Researcher: The target is a 4Fe-4S binding protein from a Candidatus Aenigmatarchaeota archaeon, possibly just one domain, and the binder is a nanobody.

Target: MPPIIVQEKCIGCGACVAVCPYQALEMDEDNIAELVIDKCKDDWSCVPVCPTEAVLKPPADFKVTKRVYTEKEIEQMGLIVKGTNAFWKEKKE

Starting nanobody: DVQLVESGGGLVQAGGSLRLSCAASGFQGEYSYEYWGRQAPGKGREWVSGIFIEYGYTAYASSVKGRFTISRDNAKNTLYLQMNNLKPEDTALYYCVKMDFYYYYYYYYYDYYSYWGQGTQVTVSS

This is the structural model for those sequences.
Amino acid sequence: MPPIIVQEKCIGCGACVAVCPYQALEMDEDNIAELVIDKCKDDWSCVPVCPTEAVLKPPADFKVTKRVYTEKEIEQMGLIVKGTNAFWKEKKE
Amino acid sequence: DVQLVESGGGLVQAGGSLRLSCAASGFQGEYSYEYWGRQAPGKGREWVSGIFIEYGYTAYASSVKGRFTISRDNAKNTLYLQMNNLKPEDTALYYCVKMDFYYYYYYYYYDYYSYWGQGTQVTVSS
């Protein structure tokens, strides 16, 4: 499962692009990291190198469908971010 | 303290070449990433190229791939950017950034520090 990239947290350093052995990341025209979804082989080297924790490991059943996500989109999908991980928000009544 | 000083900028005609240098003084960590960025007038910062020092992994923005080459002389603690076939759209203030990563036994316990140069101007005339 590919990573979630959080637009608002990215500082544009390109470390995730440089570390990926499959060239599955690139910088867009706004200097934000984007996922090239079809090239990703679930290597996750990009996660620990991100200095601002903008590259997240999603839950195992999450389907990454966008090259980059906003914080609002992540919240609306029912995810909670803890460090470099995203989890499904638990339903608690 | 780590200090970064860029040099090698100037005025060049389109199609020309320049070599930028970024000389670093101070301690160099085990897991360091260095990169070149640029900023054209009235525009945002753009990542150009980066290198992981220990392993030599490199990457380039699509706009410069095939024309620019990043390299490093570890003995001189100096980062380079060879810029060939320069275009007017390459006109910008070019700056280097050094990022030192610290992580413990597990990936979840890491920090980083970043150090920025002041930049060197590259102007490409048509």

Where is the site?

Modeller: It spans the target's C13–P21 and V47–P51 stretches, plus neighbours including I11, M27, N31 and T84. Numbering is sequential along each chain, with no antibody scheme. All structures and outcomes here are computed, not measured.

Researcher: Each round alters the best nanobody so far, the incumbent. What about G29S+I53V+S114K, at positions without steady target contact?

Modeller: It ranks far lower, with no reliable pose. The contacts don't explain why.

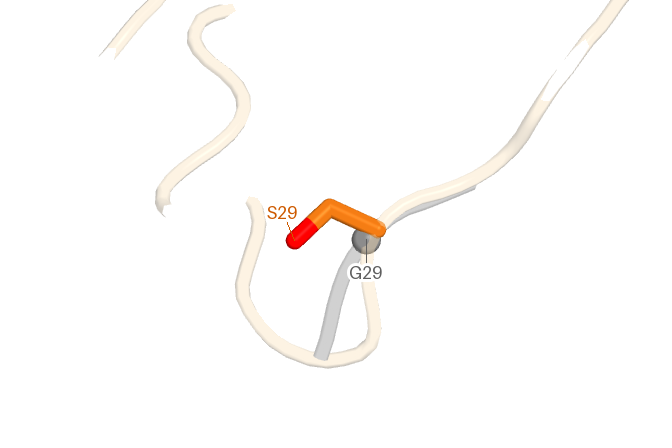
G29S on the earlier pose, old side chain gray and new orange, with no target residue (blue elsewhere) near enough to draw. Throughout, dashed lines are the polar contacts of just the one model drawn; the discussion ignores those that don't recur across predictions.

Researcher: And E34M+Y57R? E34 has no lasting contact, while Y57 in CDR2 grazes target A18.

Modeller: Predicted binding is improved, making this the incumbent. R57 lies against target A18, V19 and P21 and hydrogen-bonds to V19's backbone. Arginine's reach may help, though M34, still without steady contact, could contribute indirectly.

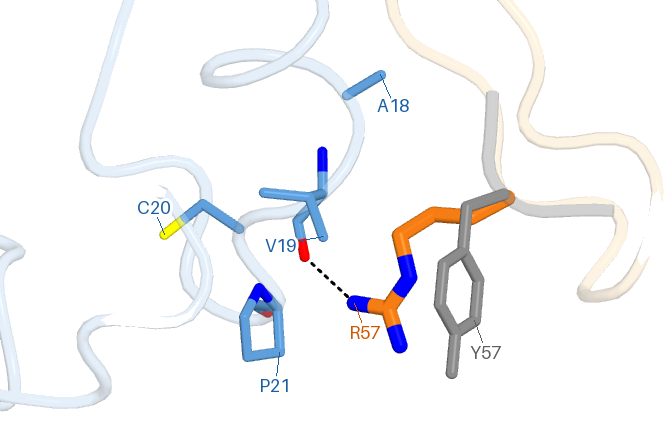
Y57R with target A18, V19, C20 and P21.

Researcher: Y33M+Y103R+Y112F? Y33 in CDR1 hydrogen-bonds to the backbone of target C13, G14 and A15, touching these and A18. In CDR3, Y103 brushes target P48 and Y112 meets P51.

Modeller: The set is predicted to be very damaging, and the placement becomes uncertain. Methionine lacks tyrosine's hydroxyl, a plausible but unisolated cause.

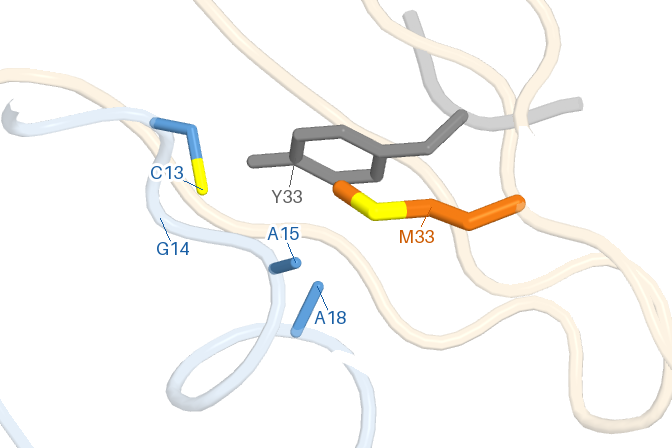
Y33M with target C13, G14, A15 and A18.

Researcher: Y33W+F52Y? Y33 has those same backbone bonds, and F52 in CDR2 covers target A15, A18, V19 and V49.

Modeller: This ranks far lower, without a dependable pose. Tryptophan may be too bulky against that backbone, but either change could be responsible.

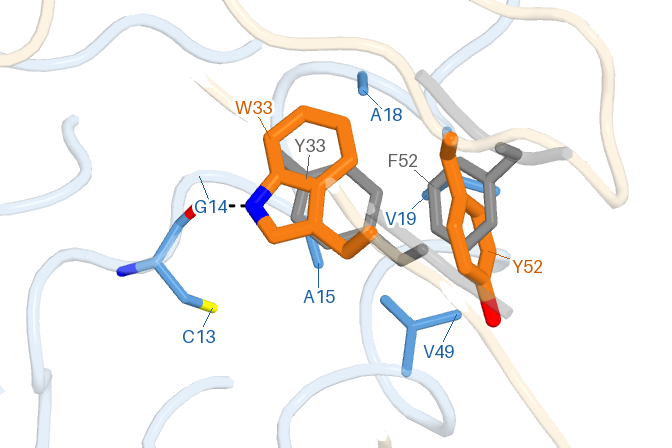
Y33W+F52Y with target C13–A15, A18, V19 and V49.

Researcher: Y35M+G50L? Y35 rests on target C13, and G50 just reaches A18.

Modeller: Predicted binding is greatly reduced, and no convincing complex emerges. Leucine may crowd a space that suits glycine, or the ring at 35 may be missed.

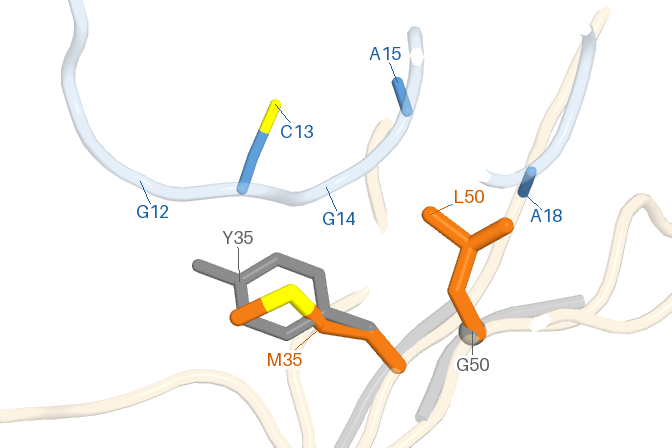
Y35M+G50L on the earlier pose, with target G12–A15 and A18.

Researcher: F52Q+F101Y+Y103W? F52 covers its nonpolar patch, F101 contacts target V49, and Y103 skims P48.

Modeller: It ranks much lower. Y101 gains a hydrogen bond to target V49's backbone and W103 leans on P48, but Q52 makes no steady contact. The additions probably cannot make up for uncovering the patch.

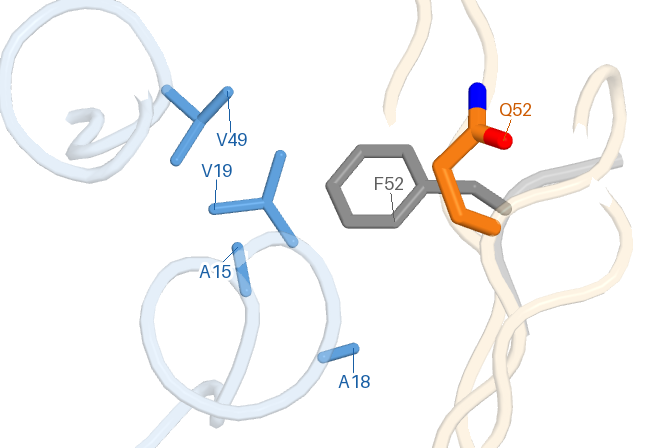
F52Q with target A15, A18, V19 and V49.

Researcher: R57N+F101V? R57 spans target A18, V19 and P21 with its backbone bond, and F101 touches V49.

Modeller: Predicted binding is essentially unchanged, so the incumbent stays. N57 only grazes target A18 and V19, and V101 loses contact. Neither long side chain seems essential here.

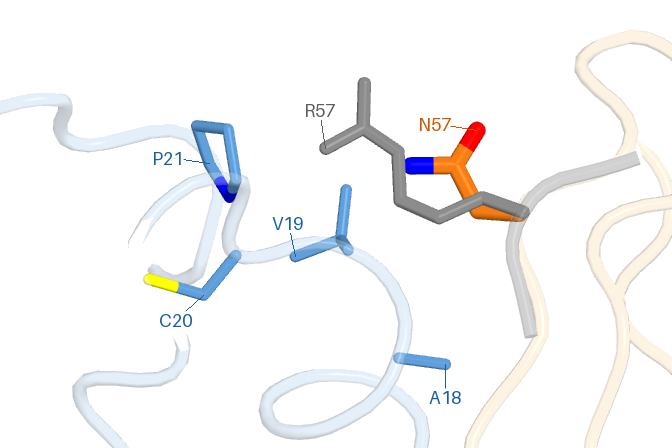
R57N with target A18, V19, C20 and P21.

Researcher: R57Y+Y110P? R57 is as before, and Y110 in CDR3 hydrogen-bonds to target C50's backbone.

Modeller: The pair is predicted to be tolerated, ranking about level, and isn't kept. Y57 touches target V19, while P110 has no steady partner. Both lost hydrogen bonds appear dispensable.

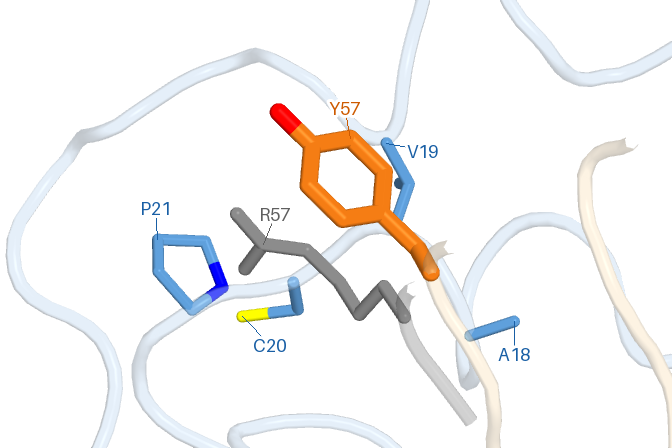
R57Y with target A18, V19, C20 and P21.

Researcher: A59L+M99W+Y110V? A59 sits against target V17 and A18, M99 against C13 and P51, and Y110 bonds to C50.

Modeller: Predicted binding is sharply reduced, leaving no trustworthy pose. Larger side chains at 59 and 99 may overfill close-fitting spaces.

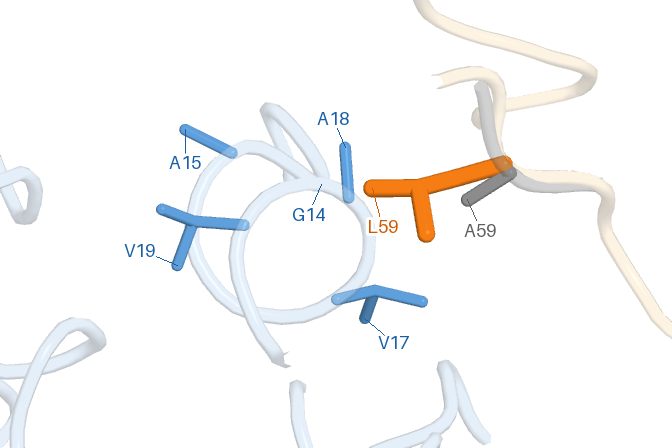
A59L on the earlier pose, with target G14, A15 and V17–V19.

Researcher: Y110P+S114M? Y110 still has its bond to target C50, and S114 has no steady contact.

Modeller: This ranks higher and becomes the incumbent. M114 reaches target I11 and P51, while P110 brushes P48. The binder's Y112 adds contact with target P48 and V49 and a bond to P48's backbone, although R57 loses its bond. Since Y110P brought no gain alongside R57Y, methionine's nonpolar contacts are the likelier help.

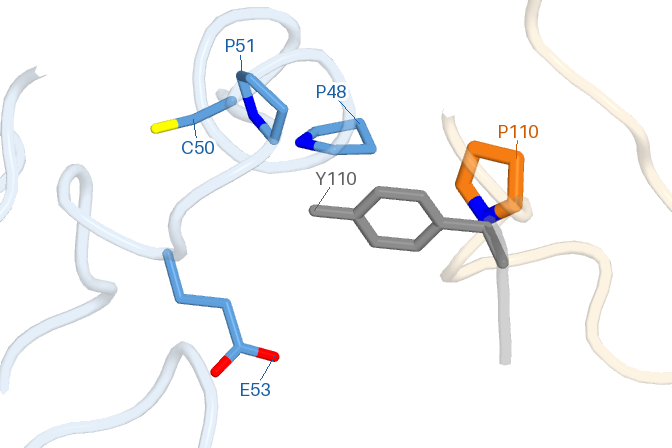
Y110P with target P48, C50, P51 and E53.

Researcher: Q28T+R57Y+M114K? Q28 has no stable partner, R57 lies along target A18, V19 and P21, and M114 meets I11 and P51.

Modeller: Together they are predicted to be highly damaging. The pose shifts, Y57 keeps only target V19, and T28 and K114 lack steady contact. Y112 also loses its recent gains. Lysine's charge probably suits the nonpolar I11–P51 patch poorly.

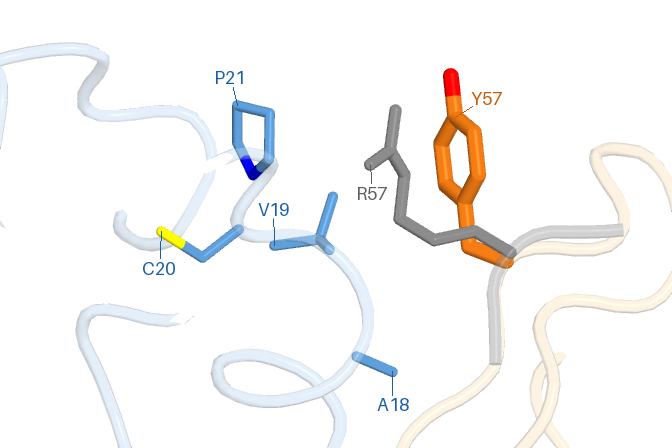
R57Y with target A18, V19, C20 and P21.

Researcher: A59I+F101M+Y109L? A59 touches target V17 and A18, F101 touches V49, and Y109 rests on T84 and hydrogen-bonds to it.

Modeller: The variant ranks far lower. I59 keeps its partners, M101 loses contact, and L109 meets target P48 and T84 without the bond. The binder's Y33 loses its bond to target A15, and W47 leaves target V17, perhaps displaced by extra bulk at 59.

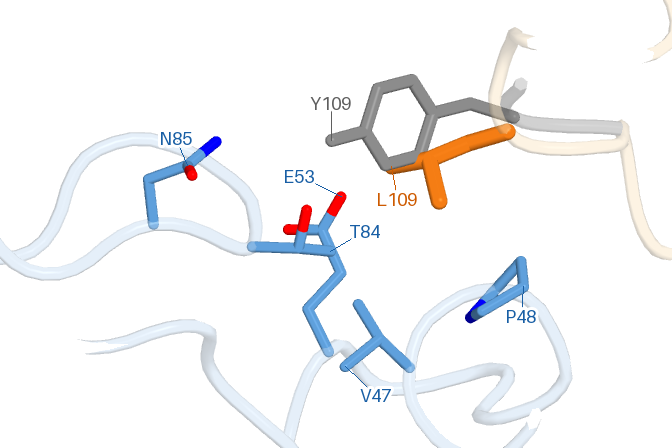
Y109L with target V47, P48, E53, T84 and N85.

Researcher: Y33S+R57Y? Y33 touches and bonds to target C13–A15, and R57 contacts A18, V19 and P21.

Modeller: Predicted binding is severely reduced, with the docking unresolved. R57Y was tolerated in an earlier pairing, which points toward Y33S. Serine has a hydroxyl but lacks tyrosine's reach and ring.

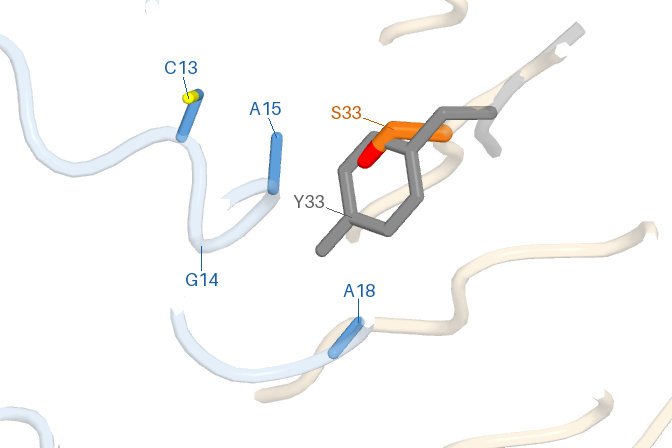
Y33S with target C13, G14, A15 and A18.

Researcher: F52Y+Y108P+Y112I? F52 covers target A15, A18, V19 and V49. Y108 has no steady contact, and Y112 lies along target P48–P51, bonding to P48's backbone.

Modeller: The combination is predicted to be advantageous and becomes the incumbent. Y52 gives up target V49 but hydrogen-bonds to A15's backbone. I112 contacts target V49 and P51, P108 grazes P48, and M99 gains C13 and A15. The new bond and a reshaped CDR3 may both help, and Y33W now looks the likelier problem in Y33W+F52Y.

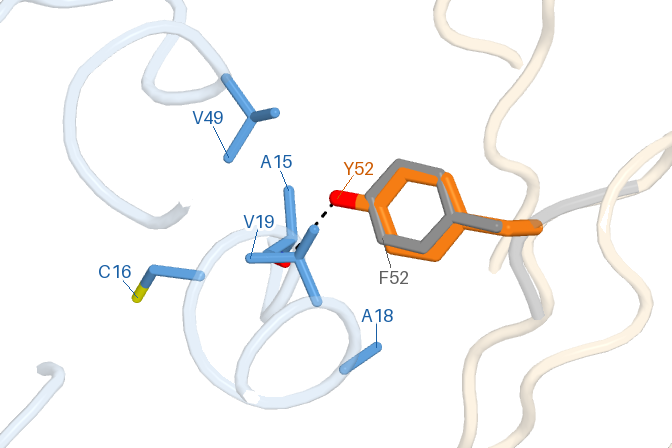
F52Y with target A15, C16, A18, V19 and V49.

Researcher: Y33L+Y52L? Y33 now bonds to the backbone of target C13 and G14, and Y52 to that of A15. Both touch A15 and A18.

Modeller: It ranks far lower, with no credible placement. Leucine offers neither a flat ring nor a hydrogen-bonding side chain, which likely matters against exposed backbone.

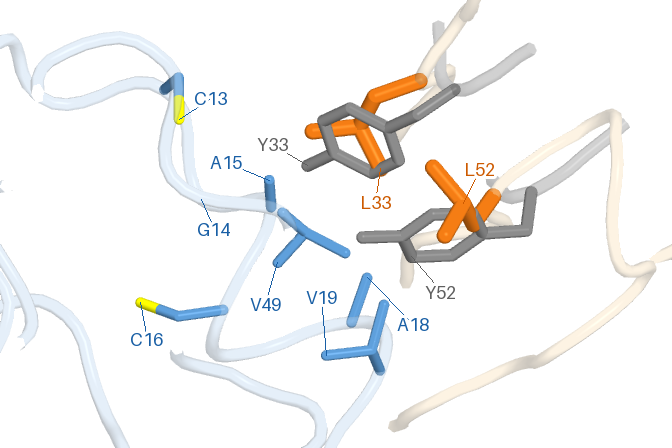
Y33L+Y52L with target C13–C16, A18, V19 and V49.

Researcher: Y35F+Y52H+M114F? Y35 contacts target C13, Y52 covers A15, A18 and V19 with its bond, and M114 meets I11 and P51.

Modeller: Predicted binding is greatly reduced, and the pose is uncertain. Histidine may be too short or polar, or phenylalanine too rigid at 114, but these changes can't be separated.

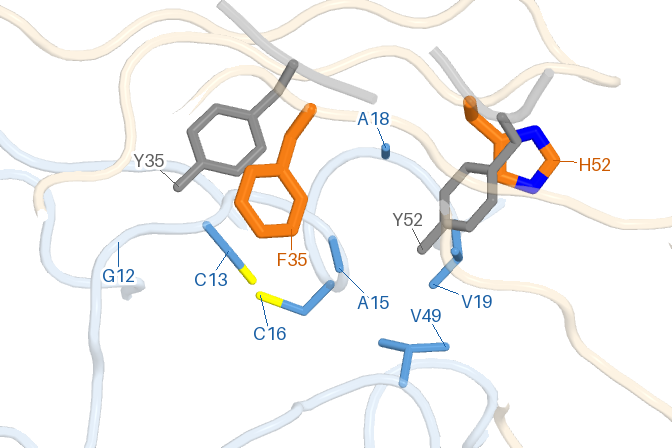
Y52H and Y35F with target G12, C13, A15, C16, A18, V19 and V49.

Researcher: Which design is best overall?

Modeller: The one carrying E34M+F52Y+Y57R+Y108P+Y110P+Y112I+S114M. It ranks far higher than the start, with a confidently predicted interface.

Final nanobody: DVQLVESGGGLVQAGGSLRLSCAASGFQGEYSYMYWGRQAPGKGREWVSGIYIEYGRTAYASSVKGRFTISRDNAKNTLYLQMNNLKPEDTALYYCVKMDFYYYYYYPYPDIYMYWGQGTQVTVSS

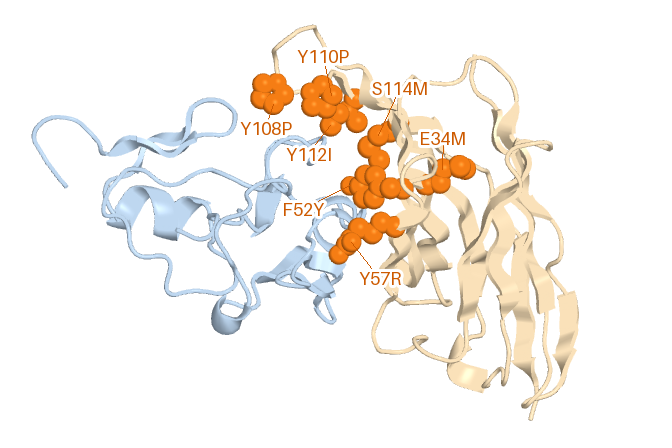
The final complex, target pale blue and binder pale orange, with changed side chains as orange spheres.

Researcher: So what does this target want?

Modeller: The predictions favor aromatic side chains that cover its C13–V19 stretch and hydrogen-bond to its backbone, as binder Y33, W47 and Y52 do, with Y35 alongside. In the framework, R45 and W47 also bond through their backbones to target N31, though neither is varied. Around target I11 and P48–P51, nonpolar binder residues are favored, namely M99, P110, I112 and M114, with Y109 reaching target T84. Positions 57 and 101 seem more forgiving.

The predictions argue against replacing Y33 or Y35, enlarging 50, 59 or 99, losing the six-membered ring at 52, or putting lysine at 114. Those changes all come in combinations, so each warning is an inference.